Tuning a minibinder against a TetR-type protein from Bowdeniella

The starting design is a helical minibinder of 76 residues, modelled against an HTH tetR-type domain-containing protein from Bowdeniella, of which the sequence below may be just one domain. All structures and binding effects described here come from computation, and none has been measured in a laboratory.

Target sequence: MTDRPEPRMLTARQRDIVRTAQAVLESDGWDAVSMRGIAGKLSIKAPSLYKHLAGRAELCAWLVEDALFEMGDALYEAIDSDPDAPVEALLRTYREQALAHPERYRLATGREFNRADLLPGLEEWAGTPFWLVTRDEHRAQALFAMAHGLVTMEMDLRLPEESDLDETWRAGGQAFTGR

Starting design: MRRKIDDPSVMFTFFGRMRELEETAENLERGDEEERERLLREIRDHMERVRRNIADEEAVERYISRLEELIRRLES

The two are predicted to dock like this:
Amino acid sequence: MTDRPEPRMLTARQRDIVRTAQAVLESDGWDAVSMRGIAGKLSIKAPSLYKHLAGRAELCAWLVEDALFEMGDALYEAIDSDPDAPVEALLRTYREQALAHPERYRLATGREFNRADLLPGLEEWAGTPFWLVTRDEHRAQALFAMAHGLVTMEMDLRLPEESDLDETWRAGGQAFTGR
Amino acid sequence: MRRKIDDPSVMFTFFGRMRELEETAENLERGDEEERERLLREIRDHMERVRRNIADEEAVERYISRLEELIRRLES
Repeated sequence: MTDRPEPRMLTARQRDIVRTAQAVLESDGWDAVSMRGIAGKLSIKAPSLYKHLAGRAELCAWLVEDALFEMGDALYEAIDSDPDAPVEALLRTYREQALAHPERYRLATGREFNRADLLPGLEEWAGTPFWLVTRDEHRAQALFAMAHGLVTMEMDLRLPEESDLDETWRAGGQAFTGR
Repeated sequence: MRRKIDDPSVMFTFFGRMRELEETAENLERGDEEERERLLREIRDHMERVRRNIADEEAVERYISRLEELIRRLES
């Protein structure tokens, strides 16, 4: 795999802050993540956090970077492990990762941060699996849009409870596996 | 006024197109002048697309630099 960025080098204290914020994000959503709340959980005063990061926006970027690295690594492994059915492998892994960590997915795909704050090349690298399994700019975009649409509808309970969603995902993926 | 895009799907698809151009260049047979000229046109077209559409100025610089290097390789 080419162009995987080097992860951001964080200090031990910055890692503590990120870990704490990620726990709150996953349990209560991004709106529950505040500098004051994180400081409280770390048993320090809020001004002490600002010695380690510029603020909530920078923290958001760090959380999104972690989510993108985890998703990207999983997607590359999935398509490498199943060379005969890479679209199916990609979609299954994408769905599983997003549903296992819905608040991380919502943050990473949302508009809560300036995407230029992310490590250079990270979003390109993380999304490249969609291009690798299609080898076409337009099919990659369509495949991503379909995966994002299905997973957000499933995540947000916008599909009937009795739906066979495995079949829905399989049908969607079949559109991209043919010649 | 041109709208610039700050969206992950555009970032990785434009990056994927660049990868495709690089792979095509790598597989180009020496002496195939017609295909080389076609590829050079496609590279320059993509450079224009990048400049016109990508909001992230640092990403634009990275993509343009990489595409310019590809052009230099094809013209040498």

The binder's first helix supplies most of the contacts. Its F12 lies against target E124, G127, F130 and F144, while its E20 rests on target W131 and its E23 forms a salt bridge with target R135. From the second helix, R49 pairs with target E137, and from the third, R62 and Y63 reach target E124. Each mutant is compared with the baseline, the best design up to that point, and every replacement is in the binder.

The first mutant combines V10S and T13G in the first helix. V10 grazes target Q141, and T13 rests against target E137 and Q141. The mutant is predicted to bind far worse, with no reliable placement on the target, and the starting design stays. Glycine removes a contacting side chain and may loosen the helix, but the effects of the two replacements cannot be separated.

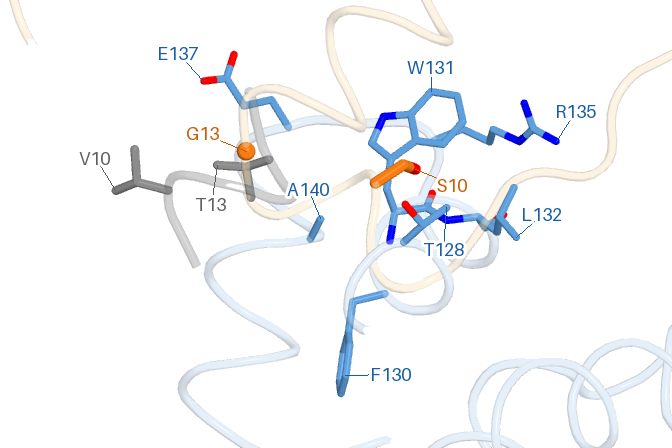
V10S and T13G on the baseline pose near target W131, E137 and A140, with old side chains gray, new ones orange and target residues blue. These views use one predicted model apiece and draw its polar contacts as dashes; the description keeps to bonds found in a majority of the models.

The next mutant pairs D6Q, in the loop before the first helix, with Y63M. D6 only brushes target R115, whereas Y63 lies against target E124 and hydrogen-bonds to it. This design is expected to be a stronger binder and becomes the baseline. Q6 settles against R115, while M63 keeps only a faint touch on E124. Glutamine's longer reach may help, although neither replacement is tested alone.

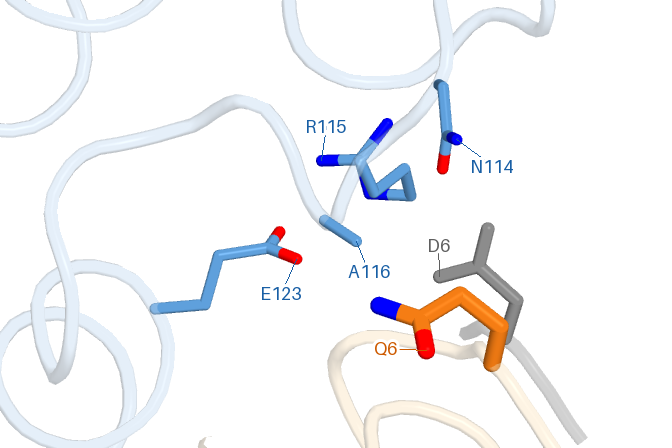
D6Q beside target N114, R115 and A116.

P8Q replaces a proline near the start of the first helix that contacts target R115 and E123. The mutant is predicted to bind worse and is set aside. Q8 keeps E123 but leaves R115, as does binder Q6. Proline's rigid ring probably helps hold this end of the binder in position.

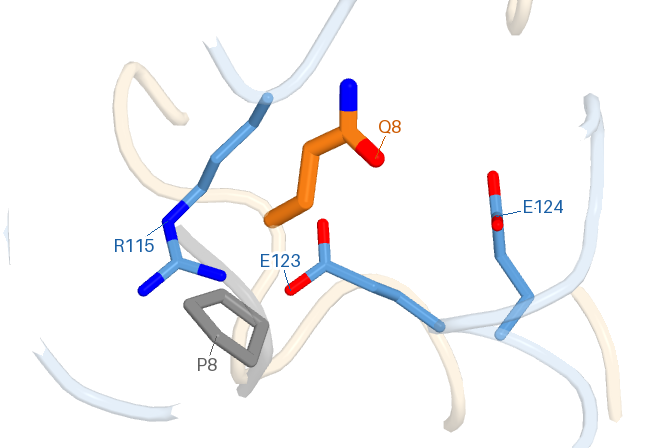
P8Q with target R115, E123 and E124.

R17M changes a first-helix arginine at the fringe of target W131. A weaker binder is expected, so R17 stays. The methionine does lie against W131, but binder Q6 loses target R115. A gain in one place can come with a loss elsewhere, though the contacts do not show how these are linked.

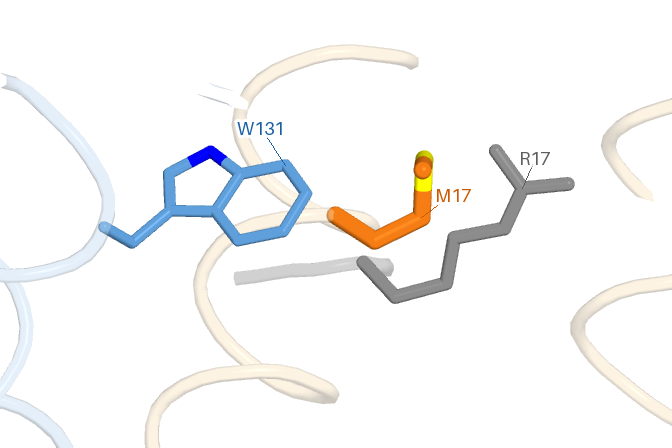
R17M next to target W131.

F12Y adds a hydroxyl to the ring that sits among target E124, G127, F130, A140 and F144. The mutant is predicted to bind far worse, and the baseline is unchanged. Its position on the target becomes uncertain. This patch is largely nonpolar, and it likely offers the hydroxyl neither room nor a partner.

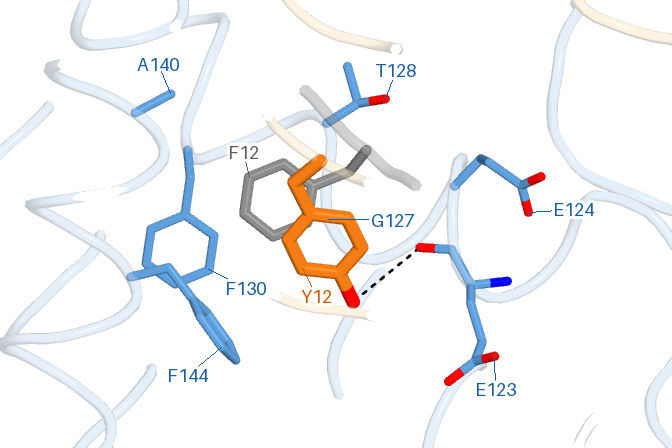
F12Y among target G127, F130, A140 and F144.

R62K exchanges one positive side chain for another where arginine leans on target P120 and forms a salt bridge with target E124. The result is expected to be a much weaker binder and is dropped. No dependable bound arrangement emerges. Charge alone seems insufficient, perhaps because lysine lacks arginine's reach and its flat group of hydrogen-bond donors.

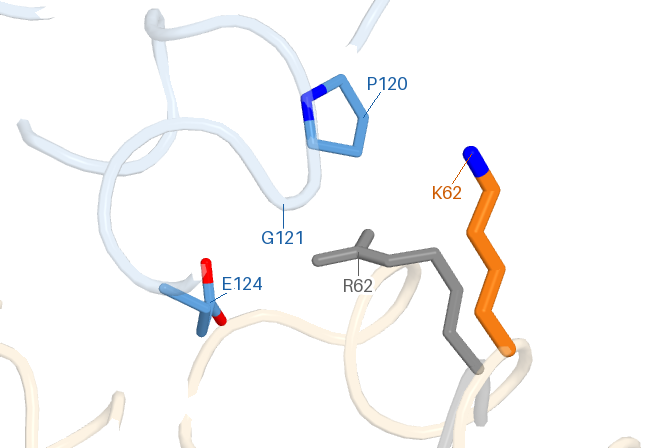
R62K near target P120, G121 and E124.

G16V adds a side chain to the first helix where glycine just skims target W131. This mutant is predicted to bind far worse, so glycine remains. V16 presses against target E137 and A140, and the binder shifts. New contacts appear, including a salt bridge from binder D7 to target R111, but binder Q6, S9 and M11 lose target R115, F144 and E124, respectively. The helix probably lies too close here to accommodate valine.

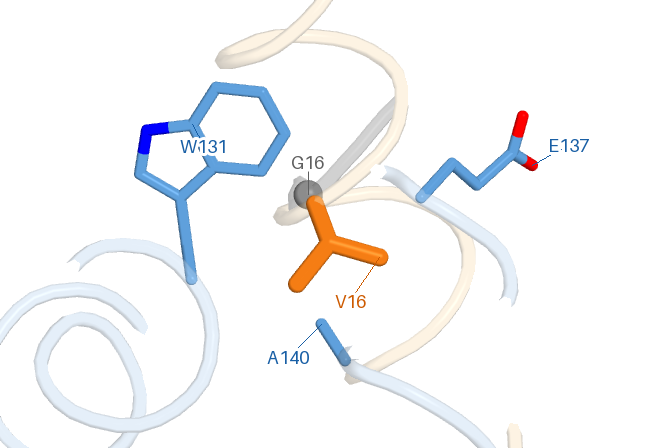
G16V with target W131, E137 and A140, the old binder overlaid on the new pose.

R17M now appears together with R19N. R17 is marginally in contact with target W131, and R19, also in the first helix, forms a salt bridge with target D3. The pair is expected to make a far weaker binder and is not kept. The mutant has no convincing position on the target. Since R17M alone carries a smaller predicted penalty, R19N likely adds to it, perhaps by removing the salt bridge with nothing in return.

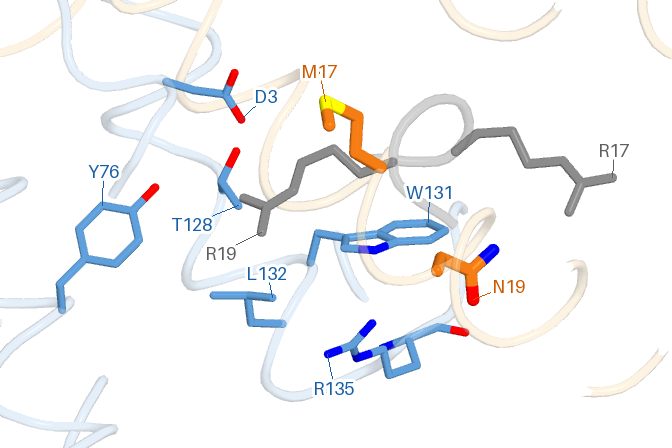
R17M and R19N on the baseline pose near target D3, T128 and W131.

R19V puts a small nonpolar residue in place of the same arginine that pairs with target D3. It is predicted to bind much worse, and the baseline holds. V19 finds no lasting partner, and binder Q6 slips off target R115. Valine is probably too short to make up for the salt bridge, and its branching near the backbone suits helices poorly.

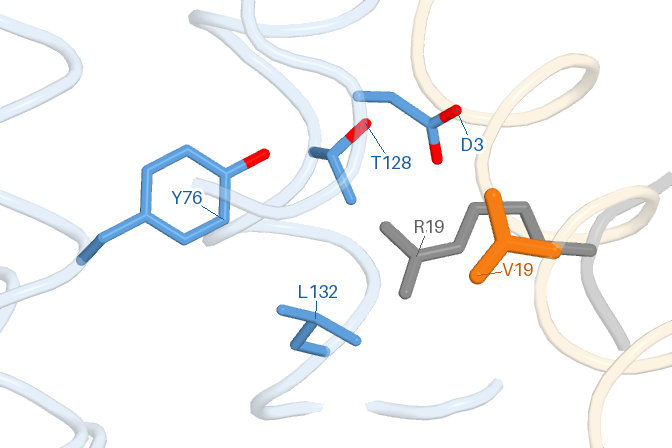
R19V with target D3, T128 and L132.

F15Y adds a hydroxyl to a first-helix ring that rests on target D3 and E124. The mutant is predicted to bind about as well as the baseline, which is retained. Y15 keeps both neighbors and hydrogen-bonds to D3, while binder R19 trades its salt bridge with D3 for contact with target W131. The gains and the loss may simply cancel.

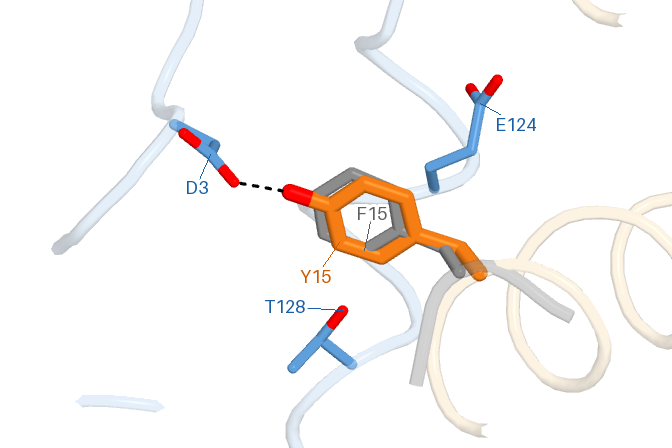
F15Y beside target D3, E124 and T128.

F12R brings a positive charge to the site bordered by target E124, G127, F130, A140 and F144. A far weaker binder is expected, and the replacement is discarded. The complex cannot be modelled with confidence. Even with E124 nearby, burying a charge against these nonpolar residues is likely costly.

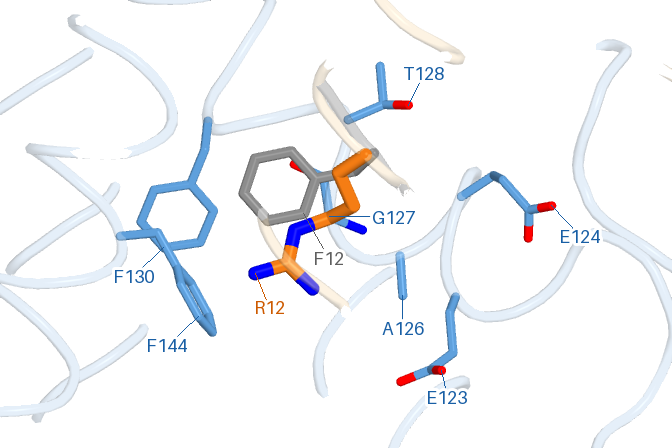
F12R on the baseline pose among target E124, G127, F130 and F144.

Q6W and D56W place tryptophans in two binder loops. Q6 lies against target R115, and D56 makes glancing contact with target A116. The mutant is predicted to bind far worse and goes no further. How it would sit is unclear. Either large ring could crowd this target loop region, but the pair does not reveal which is responsible.

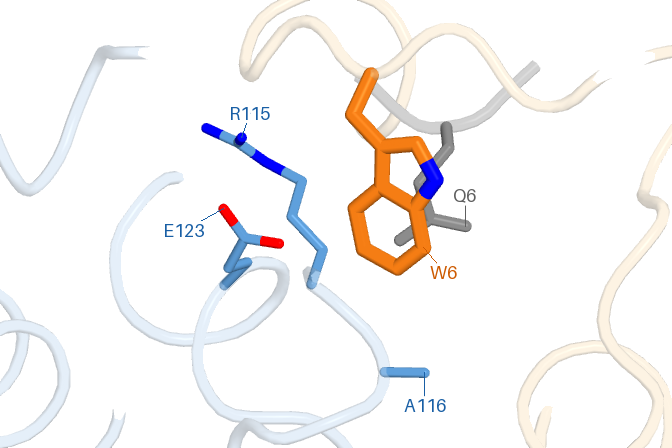
Q6W near target R115, A116 and E123.

R19L substitutes leucine for the arginine bridging to target D3. This mutant is predicted to bind better and becomes the baseline. L19 lies against target W131. Binder F15 moves from target D3 to T2, binder Q6 gains target A116, and binder R66 loses its own salt bridge with D3. Leucine suits a helix and reaches farther than valine, so its nonpolar contact with the tryptophan plausibly outweighs the lost charge pairs.

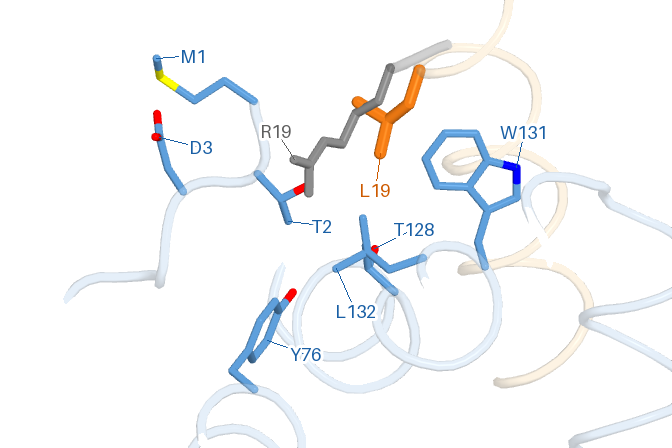
R19L with target T2, D3, T128 and W131.

L19F enlarges the side chain that now meets target W131. The mutant is expected to be a much weaker binder, so leucine stays. No trustworthy bound position is found. A rigid ring may be too bulky here, which suggests that size and shape matter as well as nonpolar character.

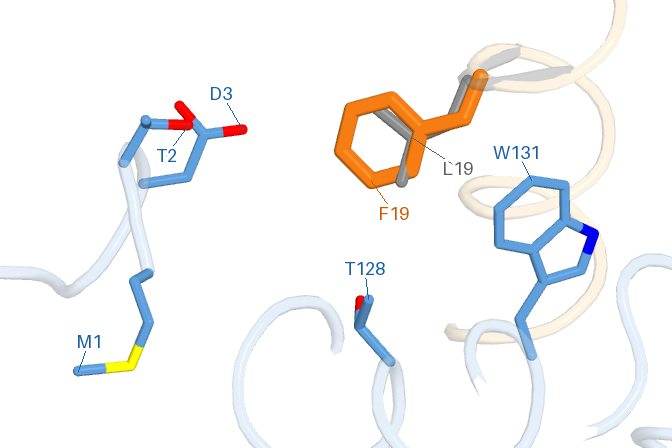
L19F near target T2, T128 and W131.

F12I swaps the ring contacting target E124, G127, F130, A140 and F144 for a branched aliphatic side chain. It is predicted to bind far better and becomes the baseline. I12 lets go of E124 but keeps the other neighbors. Binder Q6 leaves target A116 and hydrogen-bonds to target N114 and the backbone of R115. Binder P8 exchanges target E123 for T109, and binder T13 loses target A140. Smaller than phenylalanine, and without the polar end of tyrosine or arginine, isoleucine may let the helix seat more snugly.

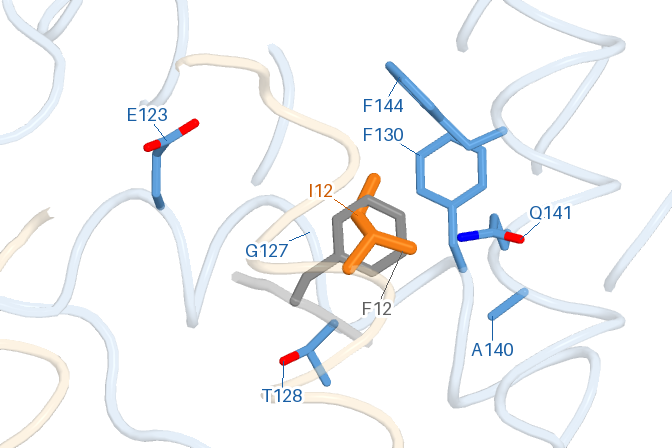
F12I among target G127, F130, A140 and F144.

M11L alters a first-helix methionine stretched along target E123 and E124. A far weaker binder is expected, and methionine is kept. L11 reaches only E123. Binder Q6 loses its hydrogen bond to the backbone of target R115, and binder P8 comes away from target T109 and F144. Methionine's long, flexible chain probably follows this surface in a way branched leucine cannot.

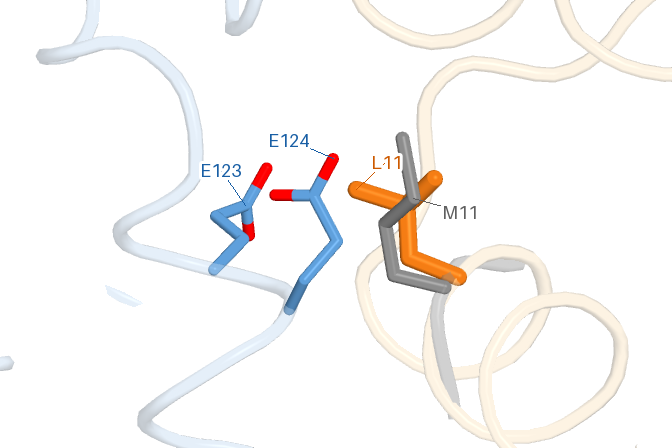
M11L beside target E123 and E124.

The best design overall carries D6Q, F12I, R19L and Y63M. Its interface is modelled with confidence, and it is predicted to bind far better than the starting design.

Final design: MRRKIQDPSVMITFFGRMLELEETAENLERGDEEERERLLREIRDHMERVRRNIADEEAVERMISRLEELIRRLES

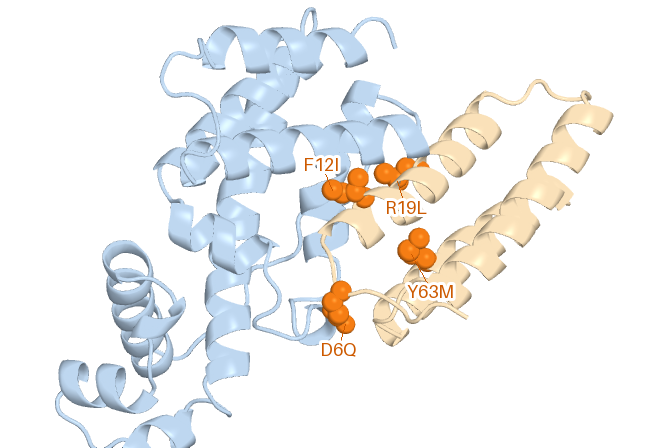
The whole final complex, with the target pale blue, the binder pale orange and the side chains that differ from the start as orange spheres.

For this target, the predictions favor a close-fitting first helix with nonpolar side chains of moderate size: isoleucine at binder position 12 against target G127, F130, A140 and F144, and leucine at 19 against target T128 and W131. They also favor glycine at 16, whose backbone hydrogen-bonds to target W131, rigid proline at 8, flexible methionine at 11 and arginine at 62 for target E124. Position 15 accepts phenylalanine or tyrosine. Glutamine at 6 supplies hydrogen bonds to the target loop around N114, though its benefit is seen only together with Y63M. The salt bridges from binder E23 to target R135 and binder R49 to target E137 are present at both start and finish but are untested.

The predictions argue against a hydroxyl or charge at 12, added bulk at 16, lysine at 62, leucine at 11, glutamine at 8, methionine at 17, and a side chain at 19 as short as valine or as bulky as phenylalanine. They also disfavor the pairs V10S with T13G and Q6W with D56W. Above all, they favor replacements that fit locally while leaving the rest of the first helix seated.